A phenylalanine projecting from a helix marked the binding site on the target, a response regulator receiver domain-containing protein from Aquisalimonas. Around it lay nonpolar helix residues, a cluster of aspartates and a loop bearing a lysine.

Target sequence: MASDRIEPVSIVVVDDAKFTLEMLRRVLETTGYTDIRIARSAAEALAMLGERQADILLADWLMPEMDGLGLTREVRAQDAGSGHRTSIILLSGKEEAGALTEAYASGVDHFVTKSPDSEALLEAVRVAVDRIGGSPK

Starting nanobody sequence: QVQLVESGGGLVQAGGSLRLSCAASGSISSLNGMGWYRQAPGKERELVAAIIRDWGLTYYADSVKGRFTISRDNAKNTVYLQMNSLKPEDTAVYYCAAERKGTGEMYWGQGTQVTVSS

Folding the sequences together gives this model.
């Protein structure tokens, strides 16, 4: 047989809100993702990524202590040493041009505006998966 | 501090309905979410439904979609869970929960038993 399987996409989800983490985990699980780790802070997410890399980081932009931009910078520094590039998706209620410019400069790959509809979130994840070669496209 | 008081649990036959209520009091102005968890014997506690302000959404677990409806009466600071078409698998202790944005601090009610007989 050809290769028996492709490693499941590894996703770390970061938000300081427990309800949001539970909601996001279930949305991703229902879509078919099976390797999902949740973190309540940027520090916790960094510890998880240090133990085992992820393909995708879904992070809330506004978090206490270290926000999603700070987390992005730390992950990019860590990635630079290993040749691995984590796909970083920030979840935001803001789309200000100045903030978006800084976020892209920090290494964010995609933004999702928080909304009642999960389609934008799932599309951003699908695009990230396509970039790592998990899709026939 | 936030105090949560649940009511409305009980025994019901399969196919029946119950309405749970959760009244919140105390320092409630900065709460980002309120919702319901349930825990069946021998199982982990699971999120059933929640109202989440910063996403502007109402969340439901797949197992309850179309059967359960969460709603909020802002004047009374009360969240309701209308449970229709109940199944024996819905038997659990239901816990009201609330969450403060920024700290992520969770507040829990004492739980109310829902028992669905076949």
């Amino acid at each position: 047989m050809a290769s028996d399987r492709i490693e499941p996409v590894s996703i770390v989800v970061v938000d300081d809100a427990k309800f949001t983490l539970e909601m996001l985990r279930r949305v991703l699980e229902t879509t078919g993702y099976t390797d999902i780790r949740i973190a309540r802070s940027a520090a916790e997410a960094l510890a998880m990524l240090g133990e085992r890399q992820a393909d995708i980081l879904l992070a809330d932009w506004l978090m206490p202590e270290m926000d999603g931009l700070g987390l992005t910078r730390e992950v990019r520094a860590q990635d630079a040493g290993s040749g691995h590039r984590t796909s970083i998706i920030l979840l935001s209620g803001k789309e200000e041009a100045g903030a978006l410019t800084e976020a892209y400069a920090s290494g964010v790959d995609h933004f999702v505006t928080k909304s009642p509809d999960s389609e934008a979130l799932l599309e951003a994840v699908r695009v990230a998966v396509d970039r790592i070669g998990g899709s026939p496209k | 501090q936030v105090q949560l008081v649940e009511s409305g649990g009980g025994l019901v036959q399969a196919g029946g309905s119950l309405r749970l209520s959760c009244a919140a009091s105390g320092s409630i102005s900065s709460l980002n979410g309120m919702g319901w968890y349930r825990q069946a014997p021998g199982k982990e506690r699971e999120l059933v439904a929640a109202i989440i302000r910063d996403w502007g959404l109402t969340y439901y677990a797949d197992s309850v979609k179309g059967r359960f409806t969460i709603s909020r009466d802002n004047a009374k600071n009360t969240v309701y869970l209308q449970m229709n078409s109940l199944k024996p698998e819905d038997t659990a202790v239901y816990y009201c929960a609330a969450e403060r944005k920024g700290t992520g601090e969770m507040y829990w009610g004492q739980g109310t038993q829902v028992t669905v007989s076949s």

All structures and effects reported here came from computational prediction, not from measurement. Residues are numbered sequentially along each chain, not by an antibody scheme. Each mutant was made from the running best, initially the starting nanobody, and compared with it.

## D54A

Binder D54, in CDR2, formed a salt bridge with target K114 while lying near the like-charged target D60. Its mutation to alanine was computed to be unfavorable. The mutant could not be placed reliably on the target, but the result suggested that the salt bridge outweighed any repulsion.

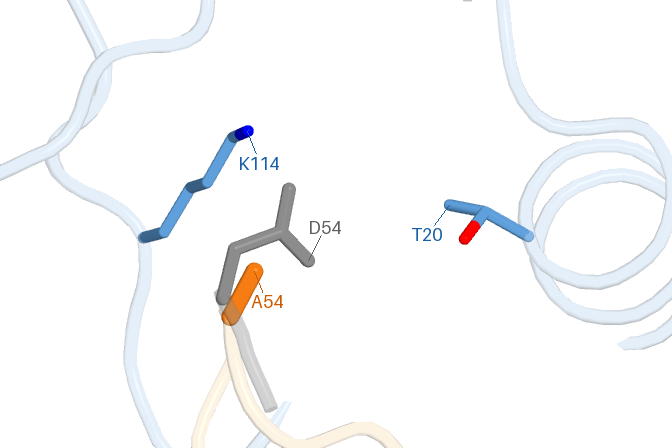
D54A is shown with the old side chain in gray, the new one in orange, and target T20 and K114 in blue. In every panel, a dashed line is a polar contact in that particular model; the text goes by what most predictions agree on, which may be fewer bonds.

## G33L, G56P and G104Y

A glycine was replaced in each CDR. Binder G33 had grazed target F19, G56 had grazed target P116, and the G104 backbone had hydrogen-bonded to target R40. The combination was computed to be strongly unfavorable and gave no dependable complex. Crowding or backbone strain may have been responsible, though no single mutation could be blamed.

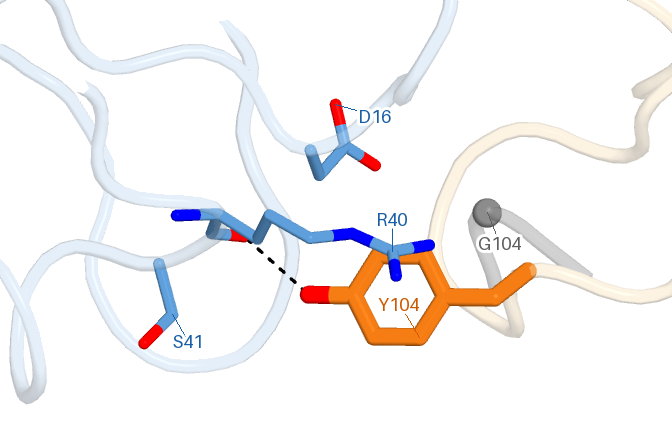
G104Y is shown with target D16, R40 and S41.

## A50Q and I52R

Binder A50 and I52, in CDR2, both rested against target F19. Mutating them to glutamine and arginine was computed to be highly unfavorable. The binding geometry was left uncertain; longer, polar side chains probably suited the space around the aromatic ring poorly.

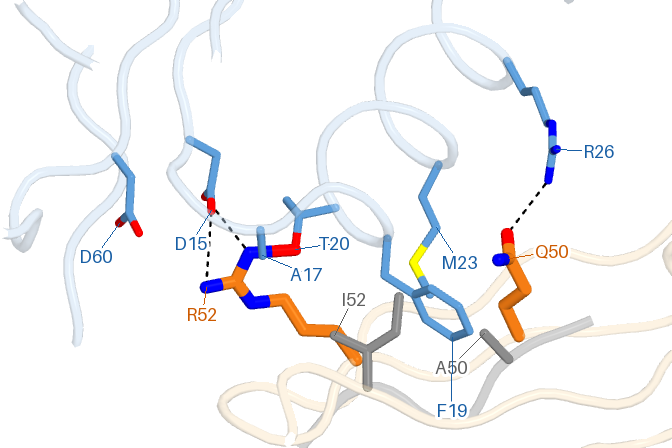
A50Q and I52R are shown with target residues including F19, T20 and M23.

## I52L and L57I

Two CDR2 residues were exchanged for their isomers: I52, which contacted target F19, and L57, which contacted target M23 and P116. The pair was computed to be unfavorable, and no reliable placement emerged. Since size and nonpolar character were preserved, side-chain branching likely mattered at one or both positions.

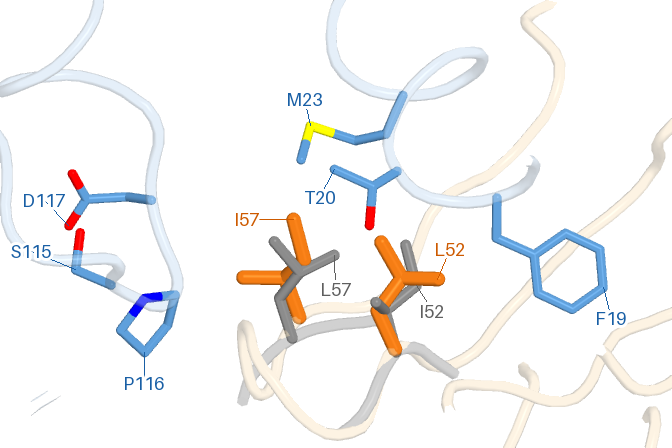
I52L and L57I are shown with target residues including F19, M23 and P116.

## Y59E

Binder Y59, in CDR2, lay against target M23 and R26. Glutamate in its place was computed to be unfavorable. No trustworthy structure resulted, but a possible charge pairing with target R26 apparently did not make up for losing the ring.

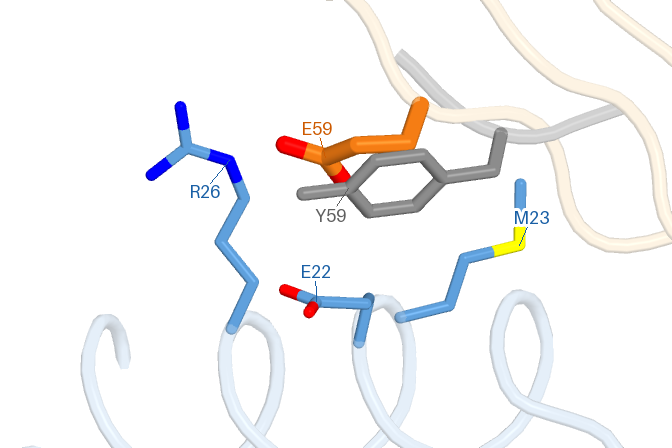
Y59E is shown with target E22, M23 and R26.

## W55Y and L57R

Binder W55, in CDR2, sat among target T20, M23, L24, L91 and K114, while binder L57 touched target M23 and P116. The double mutation was computed to be favorable, and this mutant became the running best.

The smaller Y55 no longer reached target L91 but kept the other contacts. R57 preserved those of the leucine and added a hydrogen bond to target S118. Arginine, with its nonpolar stem and polar tip, plausibly suited this spot, although the mutations were not tested separately.

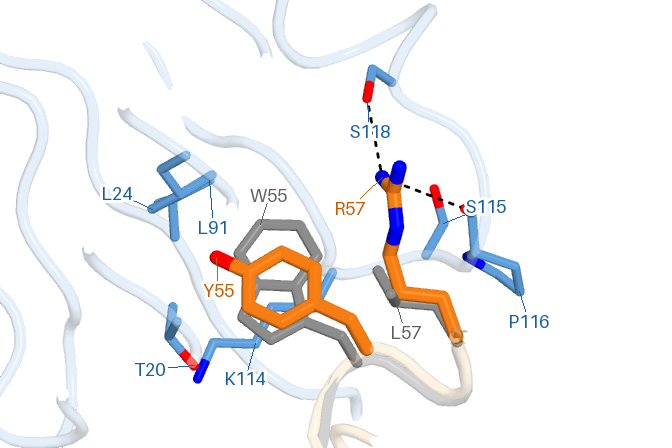
W55Y and L57R are shown with target residues including L24, L91, P116 and S118.

## Y59K and E99M

Binder Y59 contacted target M23 and R26. Binder E99, in CDR3, lay along target A17, K18 and F19 and hydrogen-bonded to the backbone of K18 and F19. Together, the mutations were computed to be strongly unfavorable. The complex was not modelled with confidence. Methionine could not have reproduced the carboxylate's hydrogen bonds, and removing the ring at 59 may have added to the cost.

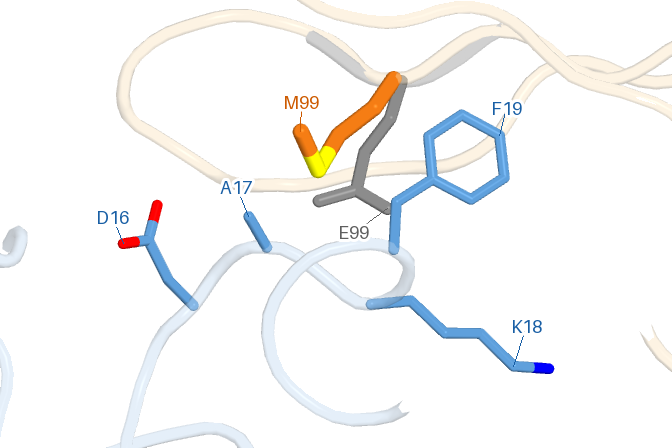
E99M is overlaid on the earlier design's pose, beside target D16, A17, K18 and F19.

## I52H

In the running best, binder I52 touched both target F19 and M23. Histidine here was computed to be very unfavorable and left the binder without a clear placement. A flat, polar ring was probably a poor substitute for an aliphatic group between these nonpolar residues.

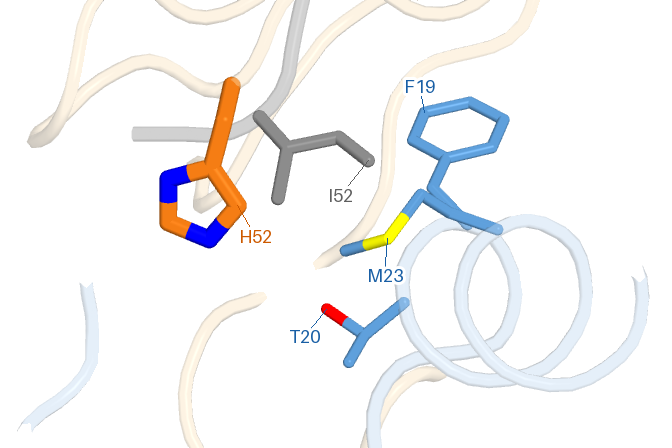
I52H is overlaid on the earlier design's pose, beside target F19, T20 and M23.

## G102D

Binder G102, in CDR3, hydrogen-bonded through its backbone to target D16. Introducing aspartate was computed to be highly unfavorable. New contacts could not be assigned, but repulsion from the target's acidic cluster of D15, D16 and D60 was a likely cause.

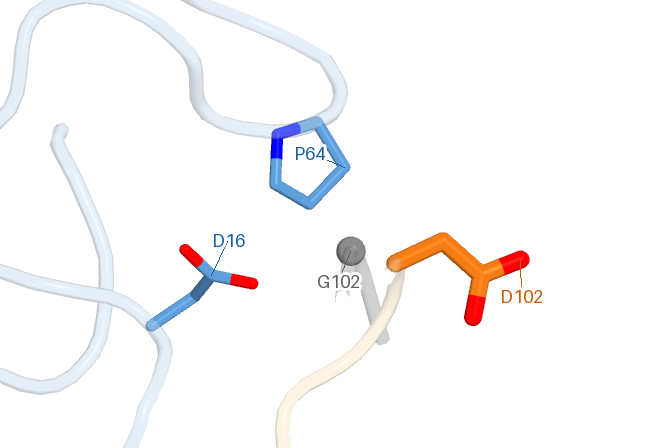
G102D is overlaid on the earlier design's pose, beside target D16 and P64.

## Y59F

This mutation removed only the hydroxyl from binder Y59, which lay against target M23 and R26. It was computed to be favorable and joined W55Y and L57R in the running best. F59 retained those contacts and also met target E22. Taken with the glutamate and lysine mutants, this suggested that the ring was the useful part of the side chain.

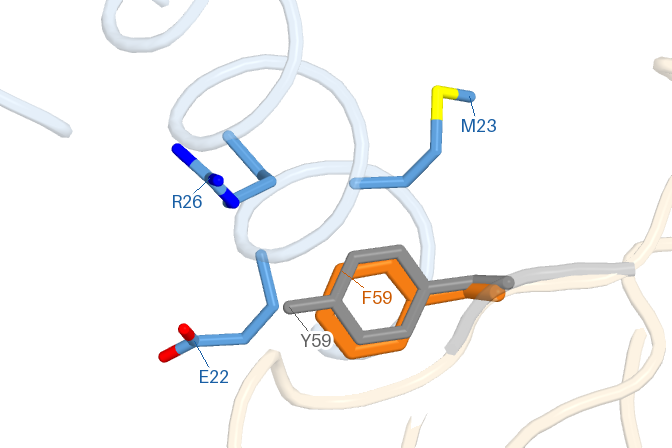
Y59F is shown with target E22, M23 and R26.

## Y55N

Binder Y55 occupied the space lined by target T20, M23, L24 and K114. The change to asparagine was computed to be strongly unfavorable, with no dependable model of the complex. A short amide presumably could not cover this largely nonpolar surface.

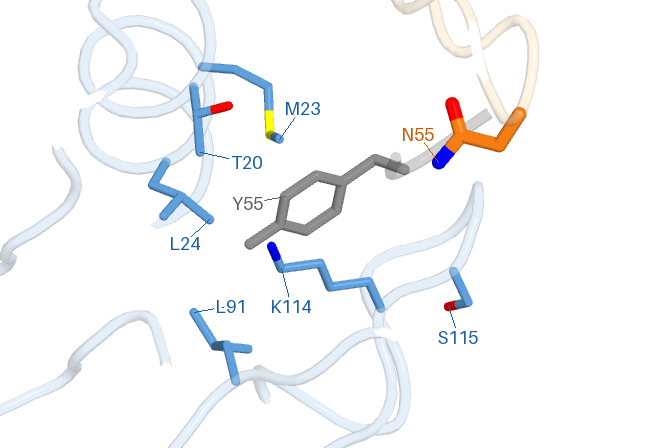
Y55N is overlaid on the earlier design's pose, among target residues including T20, M23, L24 and K114.

## Y55T

The same tyrosine, contacting target T20, M23, L24 and K114, was next mutated to threonine. This too was computed to be strongly unfavorable, and the placement was again uncertain. Both results pointed to a need for a large aromatic side chain at binder position 55.

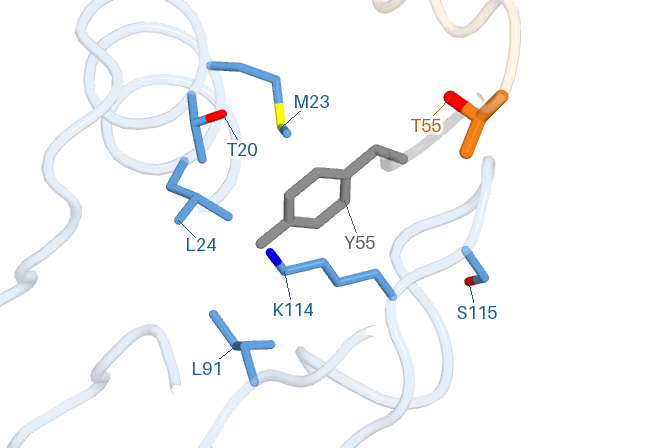
Y55T is overlaid on the earlier design's pose, among target residues including T20, M23, L24 and K114.

## D54K and R57N

Binder D54 paired with target K114, while binder R57 touched target M23 and P116 and hydrogen-bonded to S118. Replacing them with lysine and asparagine was computed to be very unfavorable.

The binder shifted. K54 formed salt bridges with target D15, D16 and D60 and bonded to the backbone of target L62, whereas N57 only brushed target K114. Binder N32 and Y37 gained contacts, but L47 and F59 lost target E22, and Y55 lost target M23. The new charge pairs apparently did not compensate for the disturbed packing along the helix.

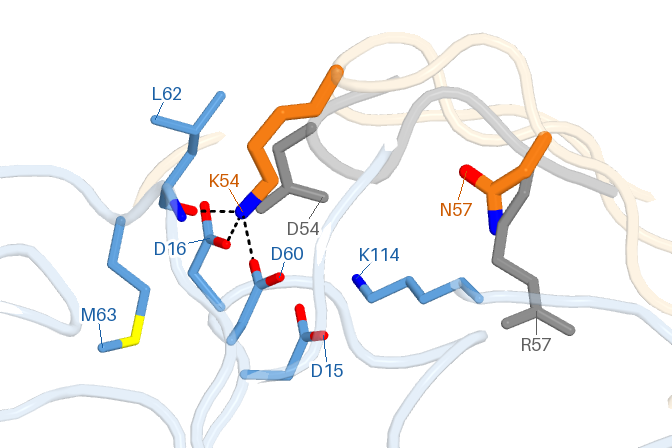
D54K and R57N are shown with the old binder overlaid on the new pose, near target D15, D16, D60, L62 and K114.

## A97G

Binder A97, at the base of CDR3, made only marginal contact with target F19. Removing its methyl group was computed to be highly unfavorable.

G97 kept that marginal contact, so the local picture did not explain the result. Elsewhere, binder M106 gained target K18, but Y55 lost target L24 and K101 lost its salt bridges to target D15 and D16. The alanine may have helped hold CDR3 in shape.

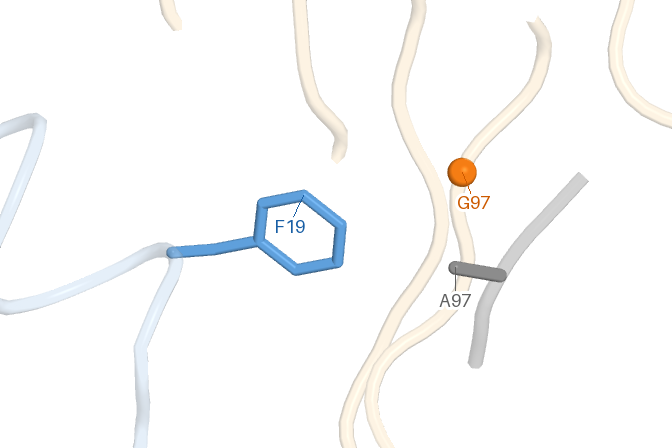
A97G is shown with target F19.

## I52V and G102S

Binder I52 contacted target F19 and M23, and the G102 backbone bonded to target D16. The mutant carrying valine and serine was computed to be strongly unfavorable.

V52 kept its target neighbors and added T20. S102 lost the hydrogen bond and merely skirted target D16 and P64, while binder K101 lost its salt bridges to target D15 and D16. This hinted at a displaced CDR3, although a cost from the smaller valine could not be excluded.

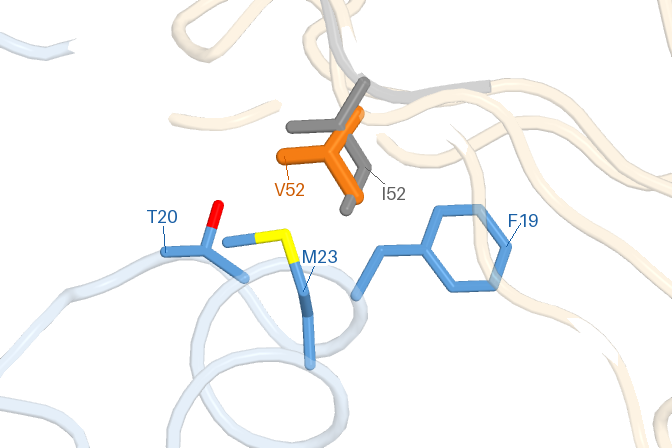
I52V is shown with target F19, T20 and M23.

## I52T and D54R

These mutations altered binder I52, against target F19 and M23, and binder D54, the partner of target K114. Their joint effect was computed to be very unfavorable, and no reliable complex was obtained. A hydroxyl in a nonpolar contact and a positive charge facing a lysine could each have contributed.

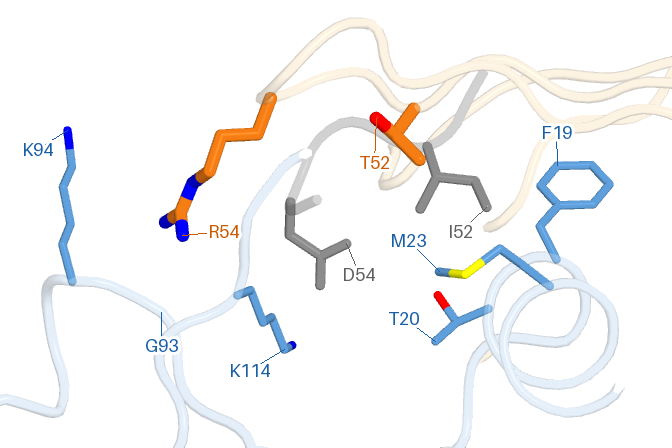
I52T and D54R are overlaid on the earlier design's pose, near target residues including F19, M23, K94 and K114.

## R57M and G104T

Binder R57 lay on target M23 and P116 and bonded to S118, while binder G104 now only grazed target D16. Methionine and threonine at these positions were computed to be unfavorable. M57 touched target M23, P116 and D117, and T104 reached target R40. The hydrogen bond to target S118 was gone, a loss that may have outweighed the added contacts.

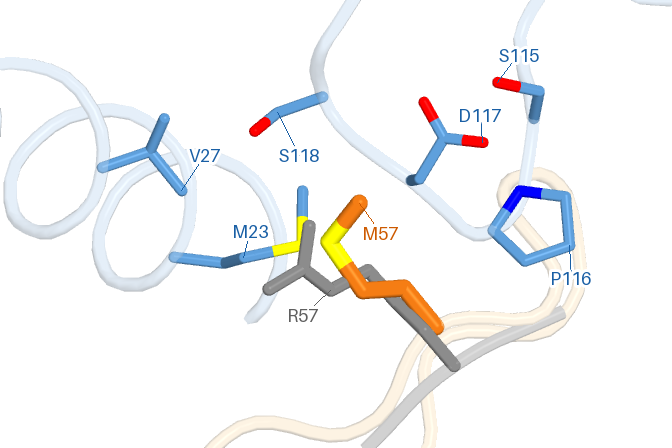
R57M is shown with target residues including M23, P116, D117 and S118.

## Y55W, G56R and G102M

Binder Y55 contacted target T20, M23, L24 and K114, G56 lightly touched target P116, and G102 bonded to target D16. Restoring tryptophan while replacing both glycines was computed to be favorable, and all three mutations entered the running best.

W55 regained target L91. R56 lay against target P116 and hydrogen-bonded to the backbone of target K114. M102 kept the backbone bond to target D16 and extended onto target L62, M63 and P64, while binder K101 gained contact with target A17. The benefit probably came from covering more surface while preserving existing bonds, but it could not be assigned to one mutation.

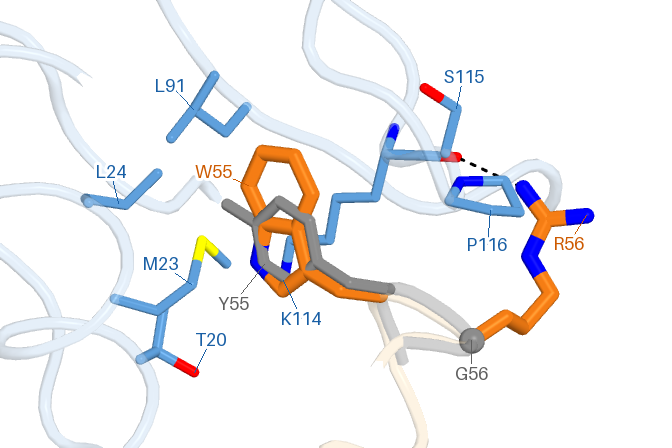
Y55W and G56R are shown with target residues including L24, L91, K114 and P116.

## The final design

The best design overall had this sequence: QVQLVESGGGLVQAGGSLRLSCAASGSISSLNGMGWYRQAPGKERELVAAIIRDWRRTFYADSVKGRFTISRDNAKNTVYLQMNSLKPEDTAVYYCAAERKMTGEMYWGQGTQVTVSS

It differed from the start by G56R, L57R, Y59F and G102M, position 55 having returned to tryptophan. Together these mutations were computed to be strongly favorable relative to the starting nanobody. The interface was predicted with confidence and included a salt bridge from binder framework residue D62 to target R26.

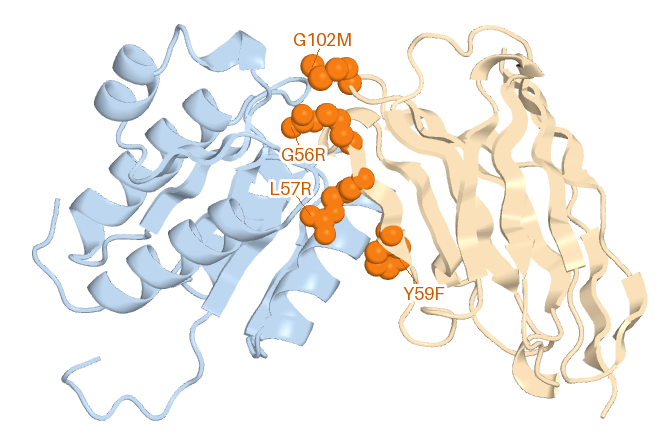
The final complex is shown with the target in pale blue, the binder in pale orange, and side chains that differ from the start as orange spheres.

## What the predictions favored

The predictions favored a close, largely nonpolar enclosure of target F19, supplied by binder Y37, L47, A50, I52 and M106. Every mutant that replaced I52 fared worse, though only histidine was tested alone. Along the same target helix, they favored a large aromatic residue at binder position 55 and phenylalanine at 59.

Around this core, the favored binder set D54 against target K114, E99 against the backbone of target K18 and F19, and K101 against the target's aspartate cluster, with A97 possibly supporting CDR3. At the edges it carried long side chains, each introduced alongside other mutations: arginines at 56 and 57 for the target loop from K114 toward S118, and methionine at 102 for target L62, M63 and P64.

The predictions argued against polar residues at binder position 52, small ones at 55, loss of the ring at 59, loss of the acid at 54, glycine at 97 and aspartate at 102. They also disfavored new contacts gained at the expense of the helix packing or the K101 salt bridges.